Interviewer: How does a nanobody grip a patch that mixes greasy tryptophan rings with charged arginines and polar backbone? That is the problem posed by the small subunit of nitrite reductase (NADH) from Acidobacteriaceae, or possibly one domain of it.

The target sequence is: MSHWVRLCGVKEIPEPGSVMEVEAEGVAICLANVNGRLAALDNWCPHRRGPLGAGWIEGEAVVCPWHSWAFNTVTGIAEPPERARVDVMPVKIENDDLLVNLG

The starting nanobody is: QVQLVESGGGLVQAGGSLRLSCAASGFTSRPYFMGWYRQAPGKQRELVAAIIGGDRTHYADFVKGRFTISRGNAKNTVYLQMNSLSVEDTAVYYCATGALDDDTPPGYMYWGQGTQVTVSS

Predicted structure:
Amino acid sequence: MSHWVRLCGVKEIPEPGSVMEVEAEGVAICLANVNGRLAALDNWCPHRRGPLGAGWIEGEAVVCPWHSWAFNTVTGIAEPPERARVDVMPVKIENDDLLVNLG
Amino acid sequence: QVQLVESGGGLVQAGGSLRLSCAASGFTSRPYFMGWYRQAPGKQRELVAAIIGGDRTHYADFVKGRFTISRGNAKNTVYLQMNSLSVEDTAVYYCATGALDDDTPPGYMYWGQGTQVTVSS
């Protein structure tokens, strides 16, 4: 089942190359602006639950600030040598709002 | 008790320099990550620079080589040297680190109270 919820207004999205933490229905989400492409990932790094939304972008990956584990924003898969992943959730823009699918 | 204390902010002319300091205390183990973040009025807080492990550094793209993060002689002190400042750098600057022990919620970030940097044209 699809479950689209509002994350933020389009004027509140991060600048290109930046991330931020957003909450929707109690779910913490890392919102990344990867050179104009918006990606939504589970905010908690599986290593030590560091906050991806307090990190940065390198290439197409979000890097956790605590131990520099990097997760691809399309697949959620950690860059080698790490063996981990985070959920990546669909997003869309509707009526000047950014929505995420939590379903 | 964990404390982060920022200092070194102030008013500076465009083109000028400031050096921010952050002293961290109250940790049971040494922080692996220390970072500088900033927030301007009406904007979201954004990463400026991070130092990870020994001397690995990361800078936000807007820094463009103007700022340098470094550790001080005291192991829990970090600095941010800011050169060639412009009006767009006006913000409250925060020092931050991650929780390193089981006494705090997972994912928790410790933040200082912030230091104001104001760049006049």

Designer: Every structure and binding verdict here is predicted from a modeled interface, not measured. Numbering runs sequentially along each chain, without an antibody scheme.

At the start, the binder's Tyr32 and Phe33 in CDR1 cover the target loop of Pro65, Trp66 and His67. Framework Leu47 and CDR2 residues Ile52 and His58 surround target Trp56. In CDR3, Pro106 and Gly107 meet target Arg49, while Met109 rests against target Pro51 and Trp66. Each variant is compared with the parent sequence, the best design so far.

Interviewer: What happens with Y32R and G98Q?

Designer: The variant ranks far worse. In the parent, Tyr32 lies against target His67, and Gly98 in CDR3 grazes target Trp66. No reliable pose emerges, so a lost ring and crowding at the glycine are only possible causes.

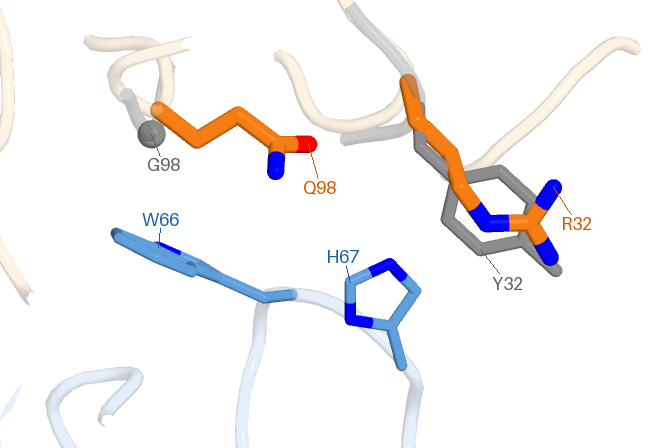
Y32R and G98Q beside target Trp66 and His67, with old side chains gray, new ones orange and target residues blue. Throughout, dashed lines are the polar contacts of just the one model drawn; the text follows the consensus of the predictions, so the two can differ.

Interviewer: And G107E?

Designer: It ranks about the same, so the parent stays. Gly107's backbone hydrogen bond to target Arg49 disappears, along with Pro106's packing there, and the glutamate only brushes target Trp66. Those Arg49 contacts seem dispensable.

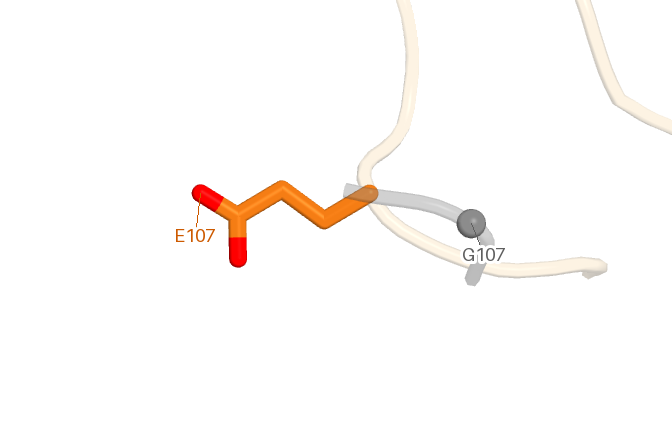
G107E, with the old binder laid onto the new pose.

Interviewer: How about I52Q with Y108K?

Designer: That ranks better and becomes the parent sequence. Ile52 leaned on target Trp56, whereas Gln52 hydrogen-bonds to target Ser68 and the backbone of Pro65 and Trp66. An amide can both donate and accept hydrogen bonds, which suits this loop. CDR3 position 108 skims target Trp66 before and after, so glutamine is the likelier contributor, though the swaps are not separated.

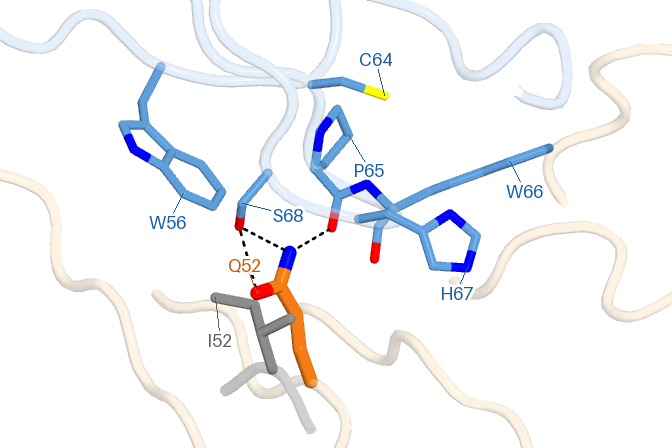
I52Q among target Trp56, Pro65, Trp66 and Ser68.

Interviewer: What does T104I do?

Designer: It ranks better and is carried forward. Neither residue at this CDR3 position keeps steady contact with the target. Binder Gln52 gains packing against target Trp66, so the effect may be indirect, through loop shape.

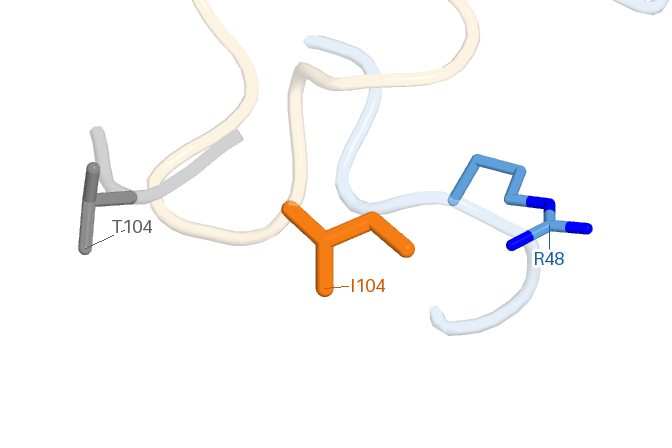
T104I near target Arg48, with the old binder laid onto the new pose.

Interviewer: What about R30S with G107E?

Designer: The ranking is essentially unchanged, and neither swap is kept. CDR1 position 30 has no lasting contact either way. Gly107's faint contacts around target Arg48 and Trp66 give way to a glutamate with no steady partner, and binder Gln52 stops packing against Trp66.

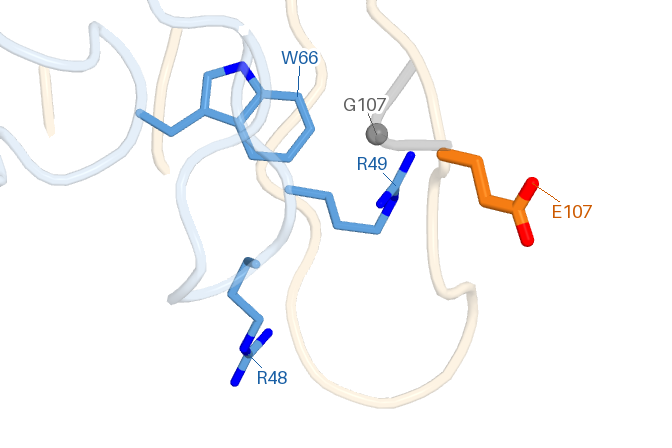
G107E near target Arg48, Arg49 and Trp66.

Interviewer: And F33P with P105T?

Designer: This pair ranks far worse. Phe33 covered target Pro65 and Trp66, but proline reaches only Trp66. Binder Tyr32 loses its packing, and Gln52 loses its bond to the target's Trp66 backbone. CDR3 position 105 has no steady contact either way, so disruption of CDR1 is the more plausible cause.

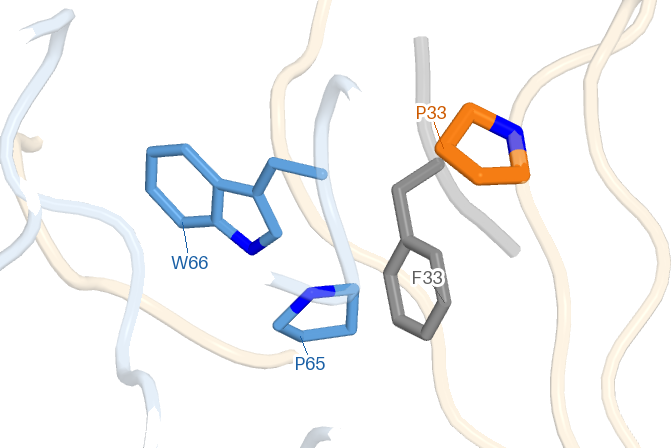
F33P against target Pro65 and Trp66.

Interviewer: How does D103A fare?

Designer: It ranks level with the parent, which stays. Neither aspartate nor alanine holds the target from this CDR3 position, suggesting that its charge matters little.

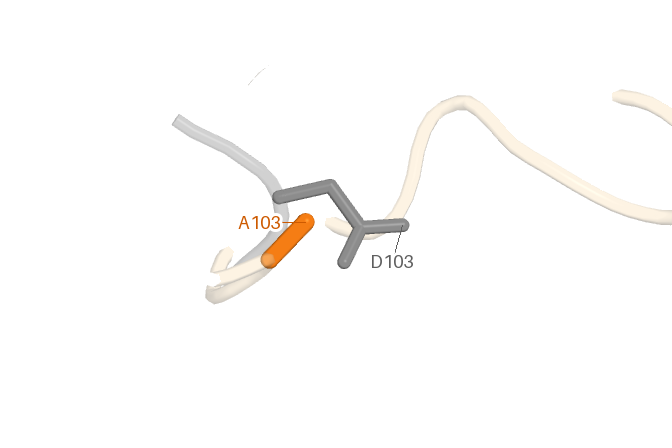
D103A, with no target residue close enough to draw.

Interviewer: What comes of Q52S, G98L and P105E?

Designer: Together they rank far worse, with no dependable pose. Serine may be too short for Gln52's hydrogen bonds, and leucine may crowd target Trp66, but the blame cannot be assigned to any one swap.

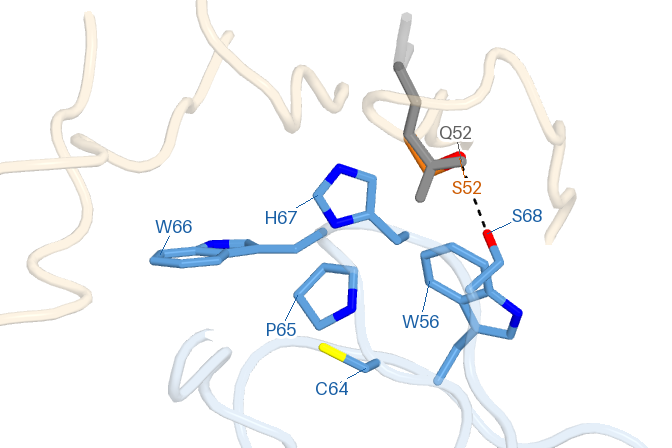
Q52S near target Pro65, Trp66 and Ser68.

Interviewer: And R30S, P105T and G107E?

Designer: The variant ranks better, and all three swaps enter the parent sequence. Glu107 now forms a salt bridge with target Arg48, where glycine made only glancing contact. Positions 30 and 105 still have no steady partner. Since R30S with G107E made no difference on the same parent, P105T matters in this combination. Perhaps removing proline lets CDR3 turn the acid toward the arginine.

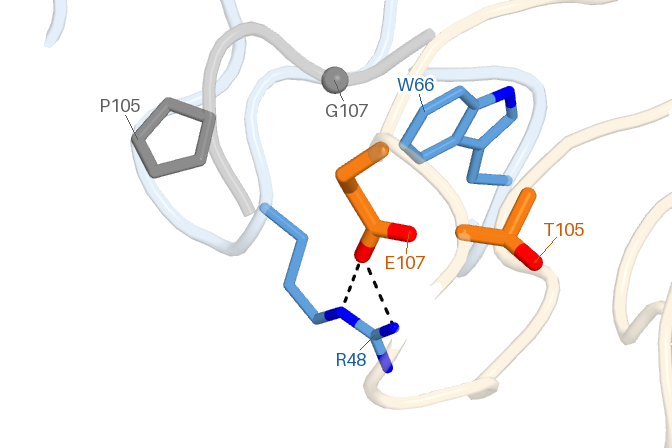
G107E and P105T near target Arg48 and Trp66, with the old binder laid onto the new pose.

Interviewer: What about Y32R with G98S?

Designer: That ranks far worse. Tyr32 packed against target Trp66 and His67, while arginine merely brushes His67. Ser98 presses on Trp66, but in CDR3, Ala99 loses its contact with that ring and Asp101 loses its salt bridge to target Arg48. Either swap could be responsible.

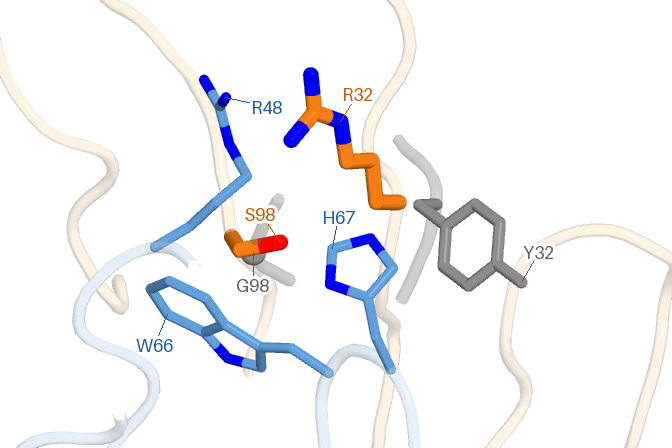
Y32R and G98S with target Arg48, Trp66 and His67.

Interviewer: How do F33H, D101G and M109L do?

Designer: They rank far worse, and the pose is too uncertain to read. The swaps alter Phe33 and Met109, which both contact target Trp66, and remove an acid paired with target Arg48. Their separate costs are unknown.

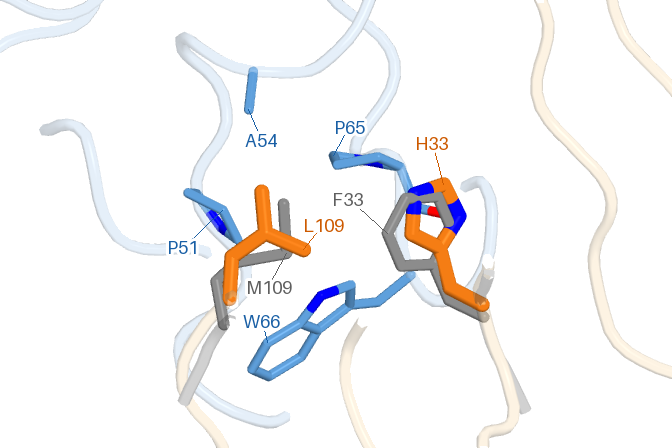
M109L and F33H around target Pro51, Pro65 and Trp66.

Interviewer: And Y32L alone?

Designer: Leucine ranks worse. It keeps contact with target His67 but misses Trp66, and binder Gln52 also loses its packing on Trp66. A broad, flat ring apparently spans these residues better than a branched aliphatic chain.

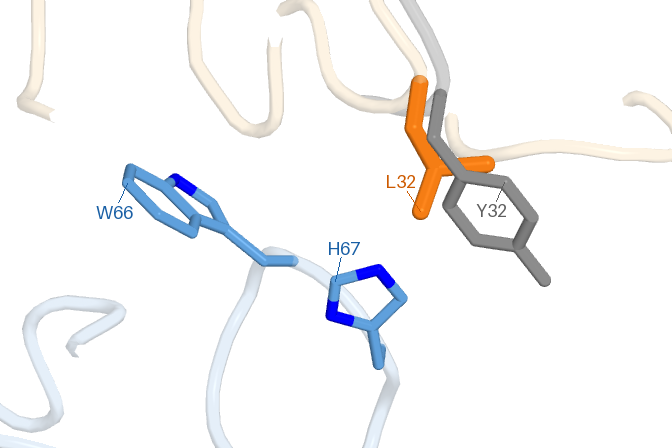
Y32L beside target Trp66 and His67.

Interviewer: What follows from G98N with E107L?

Designer: The variant ranks worse. Asn98 packs against target Trp66, and Leu107 against target Arg48 and Trp66, but the salt bridges from binder Glu107 and Asp101 vanish. The added packing seems a poor trade for charge pairing. Binder Ala99 also loses Trp66, as it did alongside Ser98, suggesting that a side chain at 98 displaces its neighbor.

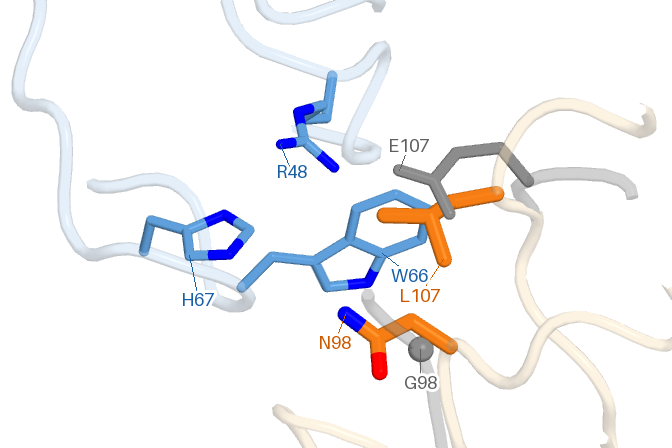
E107L and G98N with target Arg48, Trp66 and His67.

Interviewer: How about F33Y with Q52I?

Designer: This ranks far worse and yields no trustworthy pose. Isoleucine cannot make Gln52's side-chain hydrogen bonds, and tyrosine adds a hydroxyl where Phe33 meets target Pro65 and Trp66. Either might hurt.

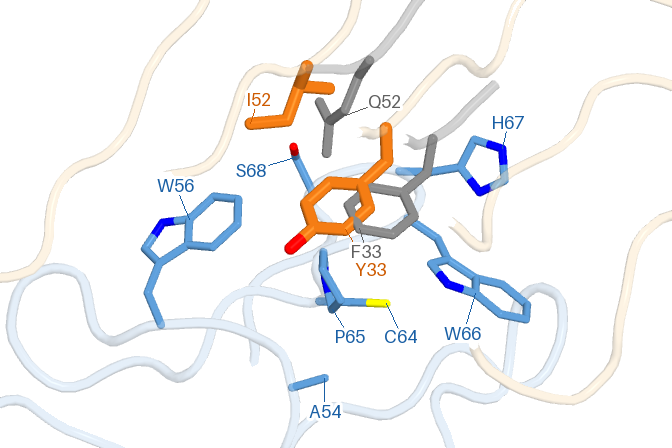
Q52I and F33Y near target Trp56, Pro65, Trp66 and Ser68.

Interviewer: And F33V?

Designer: Valine ranks worse. It still touches target Pro65 and Trp66 and adds Trp56, while binder Arg56 gains a salt bridge to target Glu58. However, binder Tyr32 loses its packing on target Trp66, framework Tyr37 its packing on target Ala54, and Gln52 its bond to target Pro65. The smaller residue may shift the binder into a less favorable fit.

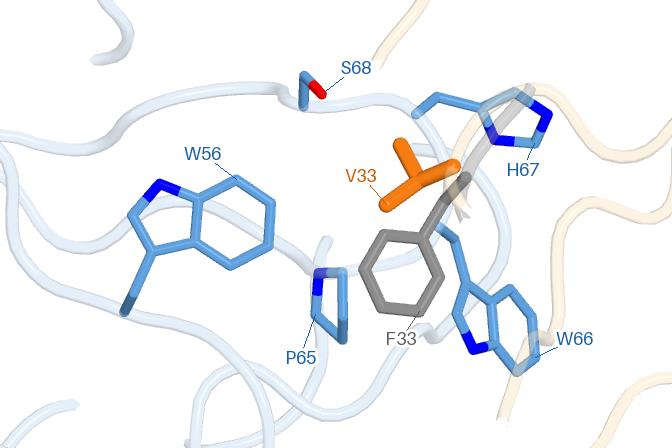
F33V with target Trp56, Pro65 and Trp66, the old binder laid onto the new pose.

Interviewer: What happens with Q52L, E107G and K108A?

Designer: The combination ranks far worse. Leu52 only skims the loop that glutamine bonded. Gly107 regains its backbone bond to target Arg49, but both Glu107's and Asp101's bridges to target Arg48 are gone. Position 108 grazes target Trp66 as before, so the lost polar contacts are the likely cause.

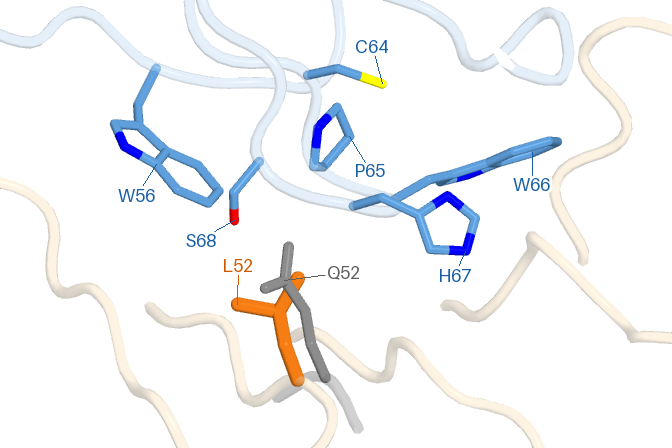
Q52L near target Trp56, Pro65, Trp66 and Ser68.

Interviewer: What about Q52I, A99L and E107G?

Designer: These rank far worse. The hydrogen bonds from binder position 52 and the bridges to target Arg48 disappear, and Leu99 hardly reaches target Trp66, where alanine packed. Binder Leu100 picks up target Trp66 and His67, evidently without making up the loss.

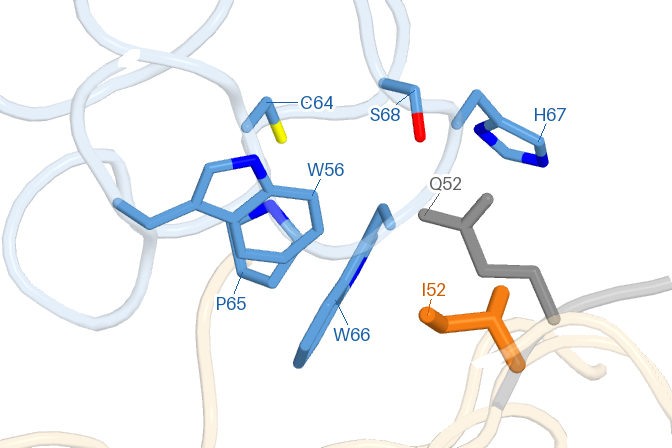
Q52I beside target Trp56, Pro65 and Trp66.

Interviewer: And Q52I with D101Y?

Designer: It ranks far worse than the parent. Ile52 returns to target Trp56, giving up glutamine's hydrogen bonds. Tyr101 lies against target Arg48 and His67 and hydrogen-bonds to His67, but cannot form aspartate's salt bridge. Both losses could contribute.

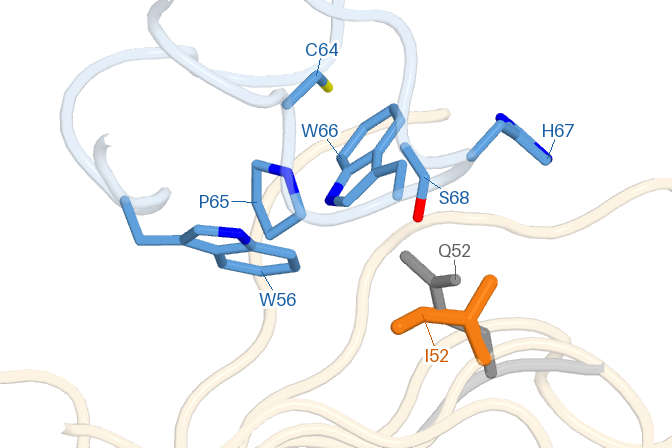
Q52I with target Trp56 and the stretch from Cys64 to Ser68.

Interviewer: Which design comes out best overall?

Designer: The one carrying R30S, I52Q, T104I, P105T, G107E and Y108K. It ranks far better than the start, and its interface is predicted with confidence.

Its sequence is: QVQLVESGGGLVQAGGSLRLSCAASGFTSSPYFMGWYRQAPGKQRELVAAIQGGDRTHYADFVKGRFTISRGNAKNTVYLQMNSLSVEDTAVYYCATGALDDDITPEKMYWGQGTQVTVSS

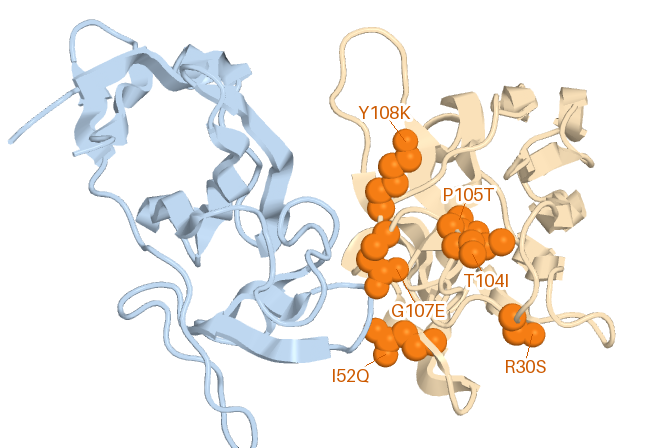
The whole final complex, with the target pale blue, the binder pale orange and side chains that differ from the start as orange spheres.

Interviewer: What does this target want from a binder?

Designer: The predictions favor close packing around target Trp66, with polar partners on either side. That means aromatic Tyr32 and Phe33, small Ala99 and flexible Met109 on the binder. They favor glutamine at 52, bonding to the target's loop backbone and Ser68, and acids at 101 and 107 facing target Arg48, though that evidence comes from combined swaps. Ile104 and Thr105 appear to help indirectly.

Binder Leu47 and His58 on target Trp56, Tyr37 on target Ala54 and Gln44 on target Met20 complete the modeled interface, but no variant tests them.

The predictions disfavor aliphatic replacements for the CDR1 rings. Every variant that replaces Gln52, removes an acid paired with target Arg48 or enlarges Gly98 also ranks worse, always alongside other swaps. Avoid trading those hydrogen bonds and salt bridges for extra hydrophobic contact.